The target is a putative bacterial endonuclease.

Target sequence: MFTVYVLHCPSYNKIYIGFTSDLESRLKSHNIFASKGWTIKFRPWVLIYTEEYTSKAEAMKREKNFKGAKGRAEIWNMIKLRKDN

Starting nanobody, numbered sequentially: QVQLVESGGGLVQAGGSLRLSCAASGRTYSISAEGWFRQAPGKEREIVGAIRWLDGKTYYADSVRGRVTISRDYAQNTVYLQMNSLKPEDTAVYYCAAFTTVSPKGGLSPSRVAYWGQGTQVTVSS

Co-folded model of the target and the binder:
């Protein structure tokens, strides 16, 4: 089982898009345990969206799609709608 | 952490229409999809339809396709189920449901629901 996930950092207004076979562990890495990488600069991260896939290839394809201009625009629109409530 | 409250159920004659509402409260930003299930007496709970949070894409069960519409009011954090051309076989308890994740192929089975509403009775008389 593979999860495509979206994180939002409210403090810096950043998003991160990834996929993983172990979401709980990956979230702890982003927010707590990792000592390197881009995401440690913008802690804390909030999990705001996930999709599950049985195929790694399908998850990778979806992640790539999300990272494109259209996918990122959809994500930012979702964030805007939630914040205005 | 998420509460779902349905309203709008009741008694309606065959051929009529009814709109159900589901108000969500609590930590709703973790929800990836919302939808409706129903359970008729002596039957298993079944999906009616769902709406994906990201882009509003909807899914409908074949038994109701063309007769129901799911929509979302983002400002009021409410999901609606509009039911038209109602039949006696639509008589059931209708449940609002929230999913913390979605799966294009994994379906929208009751076992994948993270939060349930209390249910609202819909009765369609002939």

Every structure and outcome here comes from computation, and no affinity has been measured.

## Variant 1: R52G, T100D, P104I

The nanobody takes R52G in CDR2 with T100D and P104I in CDR3, and predicted binding is much weaker. Originally, R52 lies against the target's Y49 and forms a salt bridge with its E51, T100 hydrogen-bonds through its backbone to target T50, and P104 rests on target Y53. The variant has no reliable pose, and the three mutations cannot be judged separately.

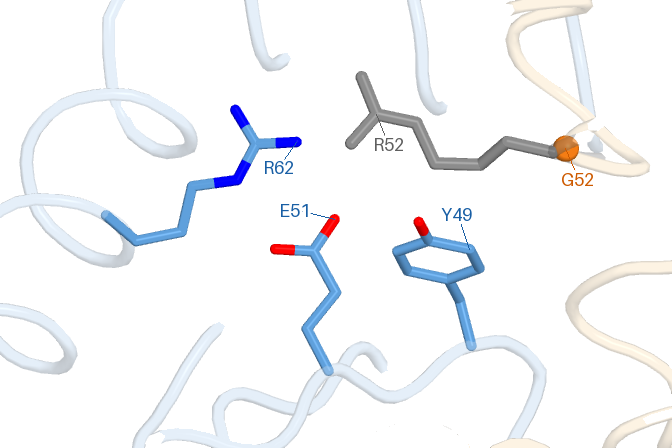
R52G laid onto the earlier pose near target Y49, E51 and R62, with the old side chain gray, the new one orange and target residues blue. Only one of the repeated predictions is pictured each time, with dashes for its possible hydrogen bonds; the discussion ignores those that don't recur across predictions.

## Variant 2: W53S

With W53S in CDR2, computed binding goes up. Tryptophan leans on the target's helical residues M78 and R82, whereas serine hydrogen-bonds to R82. A small polar group may fit this spot more easily than a bulky ring. This becomes the working design.

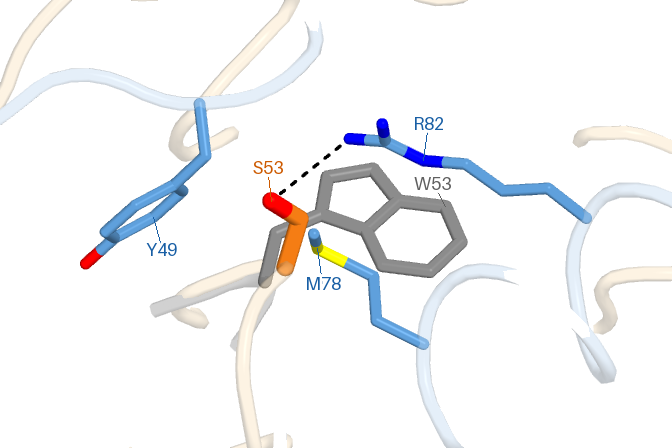
W53S beside target Y49, M78 and R82.

## Variant 3: L54F

L54F, also in CDR2, weakens predicted binding. Leucine nestles among the target's Y49, F66, E74, I75 and M78, a largely hydrophobic patch. Phenylalanine keeps the others but loses M78, suggesting that shape matters as well as hydrophobicity. Leucine stays.

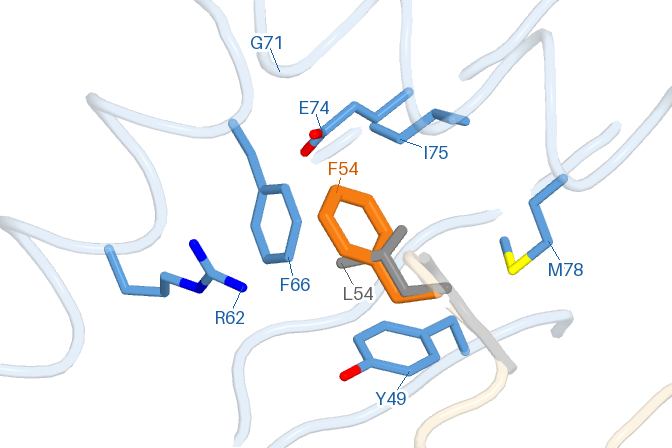
L54F among target Y49, F66, E74, I75 and M78.

## Variant 4: V102F

V102F in CDR3 leaves computed binding about level. Both residues touch target E51 and pair backbone to backbone with T50 and E52 on the same strand. Those hydrogen bonds need no particular side chain, which may explain the tie. The working design keeps valine.

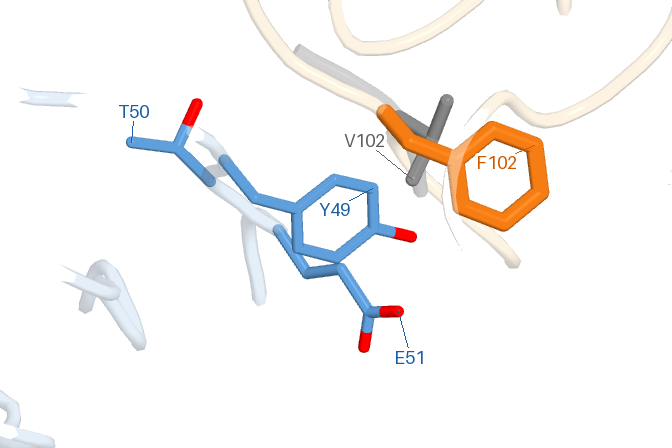
V102F next to target Y49, T50 and E51.

## Variant 5: T101R

Computed binding goes down with T101R in CDR3. Threonine hydrogen-bonds to both the backbone and side chain of target T50. Arginine trades these for a salt bridge with target E52, and the nanobody's V102 also loses its backbone bond to T50. In this pose, the charge pair apparently cannot make up the loss, so T101 stays.

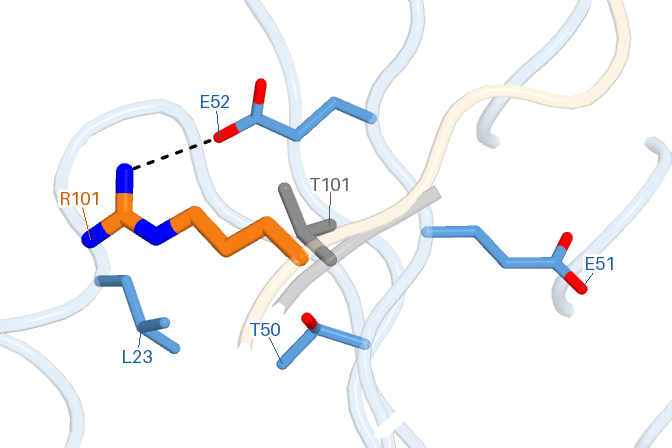
T101R near target T50, E51 and E52.

## Variant 6: S32A, A33Q, T101S

Combining S32A and A33Q in CDR1 with T101S in CDR3 makes predicted binding stronger. The pose shifts. Nanobody positions 32 and 101 give up their hydrogen bonds to target T50, leaving A32 grazing the strand and S101 against target Y53. Position 33 has no lasting contact before or after.

Meanwhile, the nanobody's Y29 leaves target V46 and R82 to settle against L47 and T50, pairing with the T50 backbone. That new anchor may underlie the gain, though no single mutation can be credited. All three enter the working design.

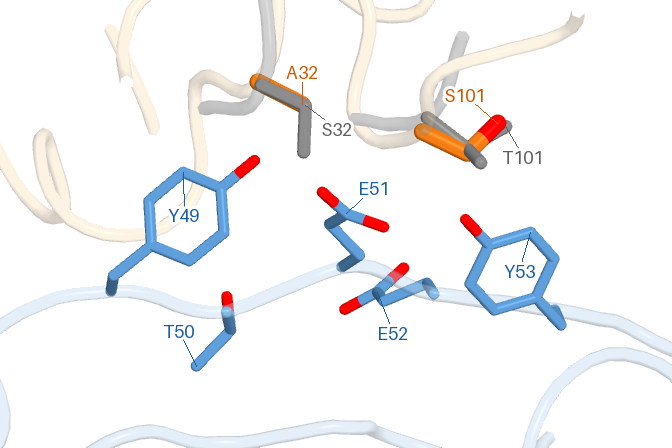
T101S and S32A along target Y49 to Y53, with the old binder laid onto the new pose.

## Variant 7: S30W

S30W in CDR1 sends computed binding sharply down. Serine only brushes target T50, and with tryptophan no dependable pose emerges. A large ring may crowd the strand beside the nanobody's Y29. The mutation is dropped.

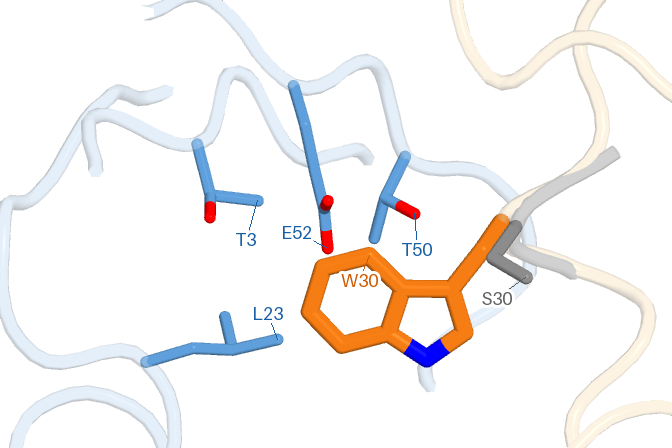
S30W laid onto the earlier pose near target T3, L23, T50 and E52.

## Variant 8: Y29R, S53F, L54Y

Y29R in CDR1, together with S53F and L54Y in CDR2, gives far weaker predicted binding. In the working design, Y29 lies along target L47, I48 and T50, L54 fills the hydrophobic patch, and S53 now only skims target Y49 and M78. Changing two anchors at once is a plausible cause, but the variant yields no trustworthy pose to inspect. None is kept.

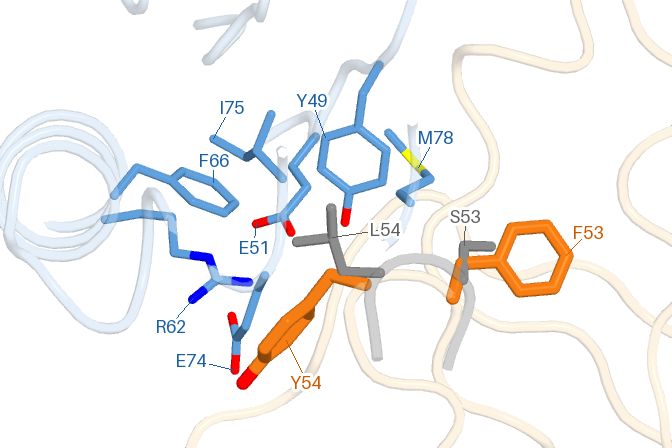
L54Y and S53F laid onto the earlier pose near target Y49, F66, I75 and M78.

## Variant 9: S30T, T100Y, S101N

Predicted binding weakens when S30T in CDR1 joins T100Y and S101N in CDR3. Position 30 still grazes target T50, and position 100 keeps its backbone pairing and contact with target E52. N101 stays against target Y53 and even adds a hydrogen bond to the E52 backbone. These contacts do not explain the decline, and the working design stands.

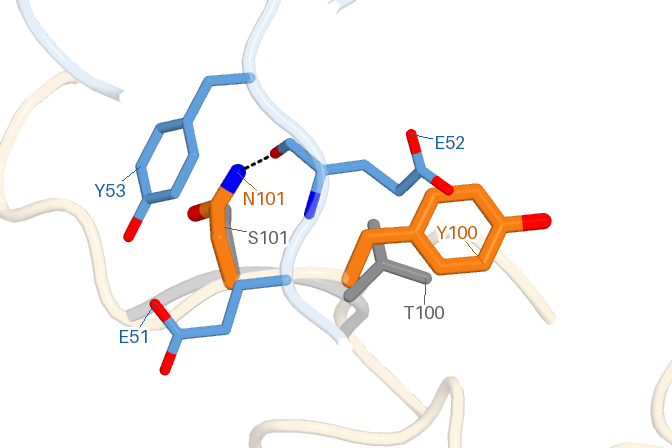
T100Y and S101N beside target E51, E52 and Y53.

## Variant 10: A32Y, D55E, V102S

A32Y, D55E and V102S, one in each CDR, lower computed binding steeply. Beforehand, A32 and V102 make only glancing contact with the target strand, while D55 sits near the like-charged target E74. No credible pose remains. Tyrosine might be too large at 32, but that is untested alone. All three are discarded.

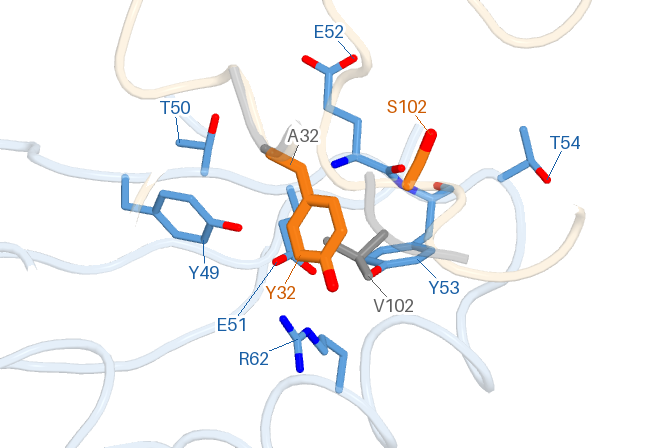
A32Y and V102S laid onto the earlier pose near target Y49 to T54 and R62.

## Variant 11: I31N

I31N in CDR1 makes predicted binding weaker. Isoleucine hardly reaches target Y49, while asparagine's backbone hydrogen-bonds to target R82 in a shifted pose. The nanobody's Y29 returns to target V46 and R82, abandoning L47, I48 and its backbone pairing with T50. Losing that anchor probably outweighs the new bonds, and I31 is retained.

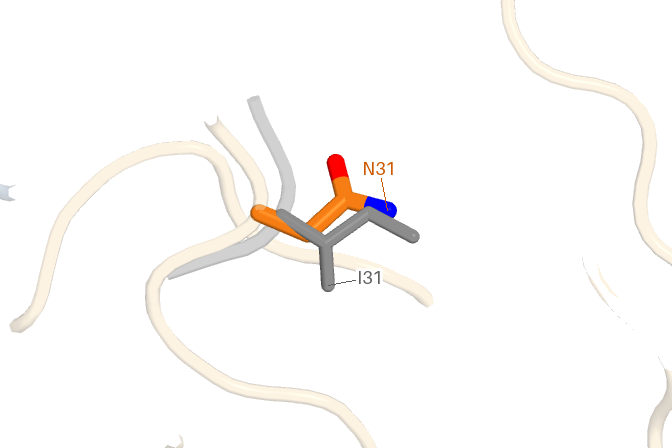
I31N, with the old binder laid onto the new pose.

## Variant 12: D55N

Computed binding rises with D55N in CDR2. Aspartate holds a negative charge close to target E74. Asparagine, similar in size but neutral, rests against that glutamate, so relief of repulsion is the likely reason. The working design adopts N55.

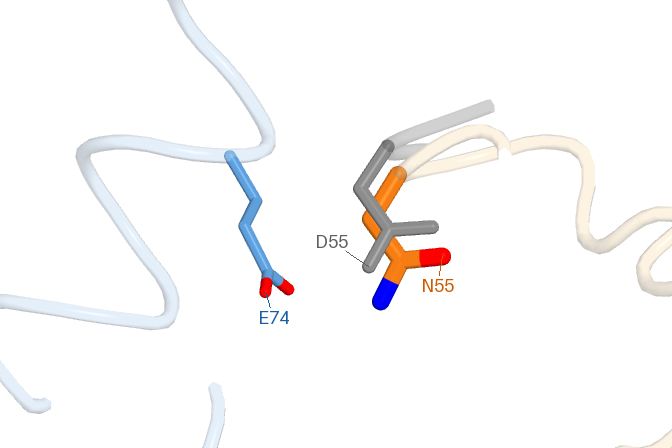
D55N beside target E74.

## Variant 13: T100D

T100D, this time alone, brings computed binding down. Both residues touch target E52 and pair with its backbone, so the contacts show no loss. Placing another carboxylate near a glutamate may be the cost. Threonine stays.

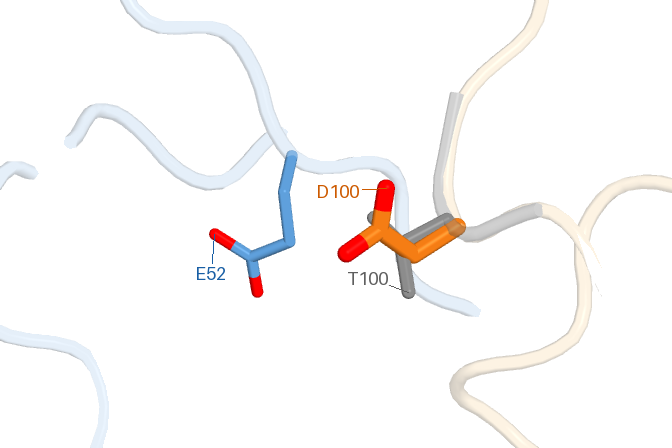
T100D beside target E52.

## Variant 14: T100I

With T100I at the same CDR3 position, predicted binding is far weaker. The pose shifts, and position 100 exchanges its pairing with target E52 for a backbone bond to target T50. The nanobody's Y29 again slips from target L47, I48 and T50 to V46 and R82. Isoleucine is branched like threonine but larger and nonpolar, and seems to suit the working pose poorly. It is not kept.

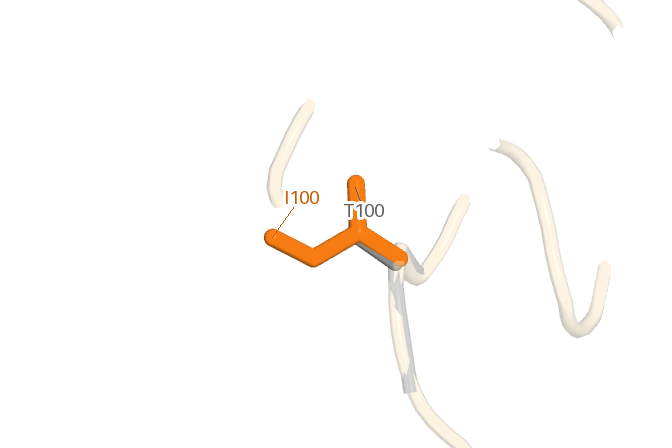
T100I, with the old binder laid onto the new pose.

## Variant 15: S101E

S101E in CDR3 causes a large fall in computed binding. Serine sits against target Y53, whereas the glutamate variant has no convincing pose. A longer, acidic side chain may be unwelcome near the target's E51 and E52. S101 remains.

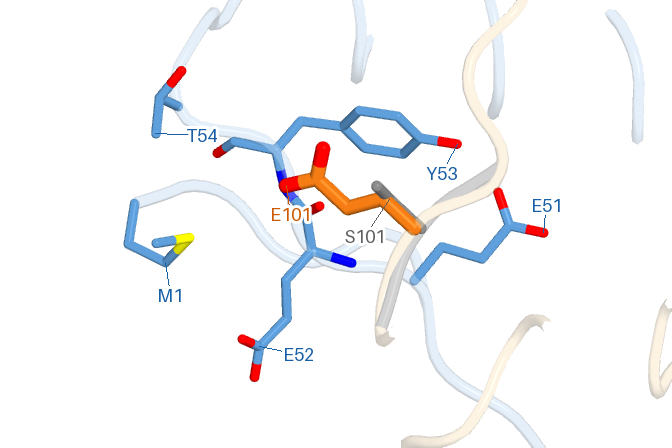
S101E laid onto the earlier pose near target E51, E52 and Y53.

## Variant 16: A32S, S53T, K105Y

A32S, S53T and K105Y, spread across the three CDRs, weaken predicted binding. S32 firms up contact with target Y49 and E51, T53 does so with Y49, and position 105 makes no steady contact either way. The nanobody's T100, however, no longer rests against target E52. That loss may matter more than the added contacts, and the set is dropped.

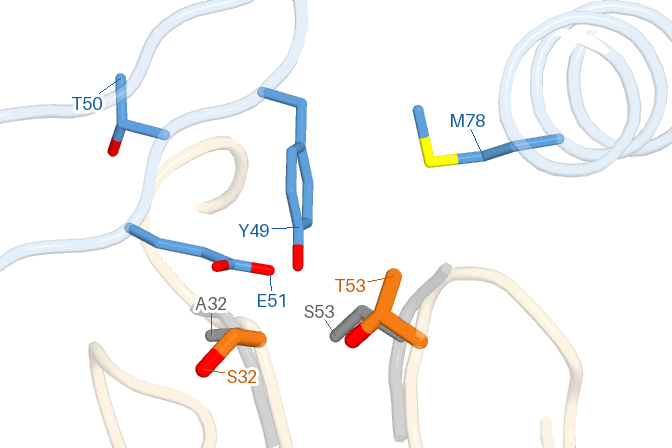
A32S and S53T near target Y49, T50, E51 and M78.

## Variant 17: I31Y, L54S, T100K

Computed binding falls a long way with I31Y, L54S and T100K. Y31 stays peripheral, and K100 gains a salt bridge to target E52. S54 retains only target Y49 from leucine's patch, while the nanobody's Y29 loses its pairing with target T50 and S101 leaves target Y53. Vacating the patch is a likely contributor, though it is not isolated. The working design is unchanged.

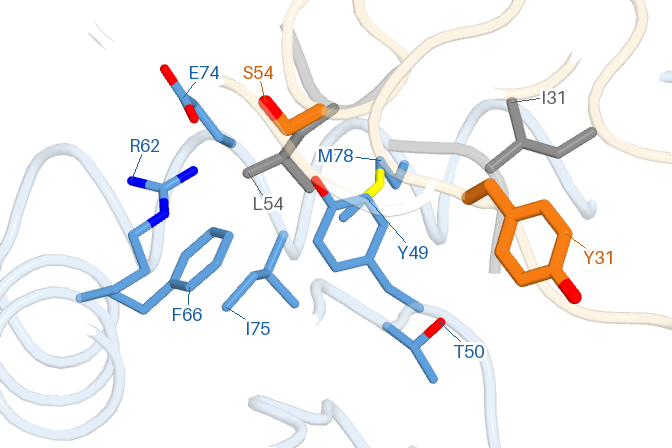
L54S and I31Y near target Y49, T50, F66, I75 and M78.

## Variant 18: S30E, S101N, V102K

S30E in CDR1 with S101N and V102K in CDR3 leaves predicted binding much weaker. E30 brings a like charge near target E52, N101 moves from target Y53 to E51, and K102 only skims target M1 and E52. The nanobody's N55 and T100 also stop resting against target E74 and E52, respectively. Repulsion and lost contacts may both contribute, and none of these mutations is kept.

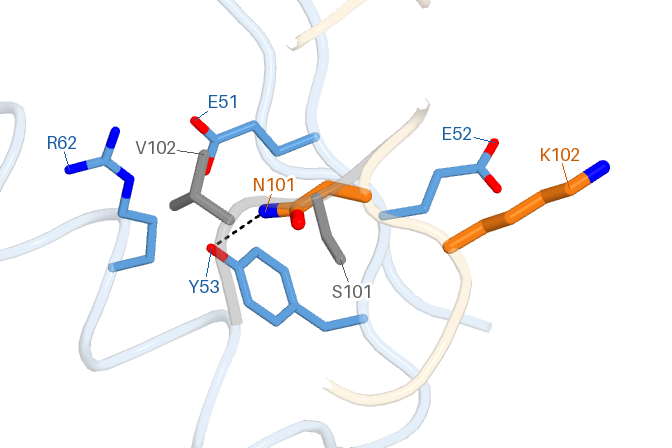
S101N and V102K near target E51, E52, Y53 and R62.

## What this target wants

The best design overall is variant 12, carrying S32A, A33Q, W53S, D55N and T101S. Its predicted binding is much stronger than the starting nanobody's, and its modelled interface is moderately confident.

Final sequence: QVQLVESGGGLVQAGGSLRLSCAASGRTYSIAQEGWFRQAPGKEREIVGAIRSLNGKTYYADSVRGRVTISRDYAQNTVYLQMNSLKPEDTAVYYCAAFTSVSPKGGLSPSRVAYWGQGTQVTVSS

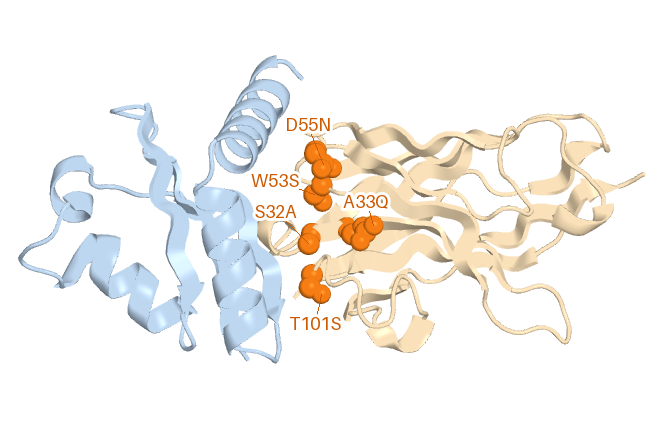
The final complex, with the target pale blue, the binder pale orange and side chains that differ from the start as orange spheres.

The predictions favor a nanobody that grips the target's strand at two points. Y29 covers target L47, I48 and T50 and pairs with the T50 backbone, while T100 pairs with target E52 and S101 rests on target Y53. Small polar residues look best at 100 and 101: aspartate and isoleucine both lose to threonine at 100, and glutamate loses to serine at 101.

Toward the helices, the predictions favor leucine at 54 for the patch formed by target Y49, F66, E74, I75 and M78, with serine at 53 and neutral asparagine at 55 beside target E74. The nanobody's framework Y74 lies against target M78, L81 and R82, though no variant tests it.

The models argue against bulky rings at nanobody positions 30, 53 and 54, acidic side chains near the target's glutamates, and changes that pull Y29 off the strand. Adding a salt bridge to target E52 brings no predicted gain in either variant that forms one, and both lose strand hydrogen bonds elsewhere.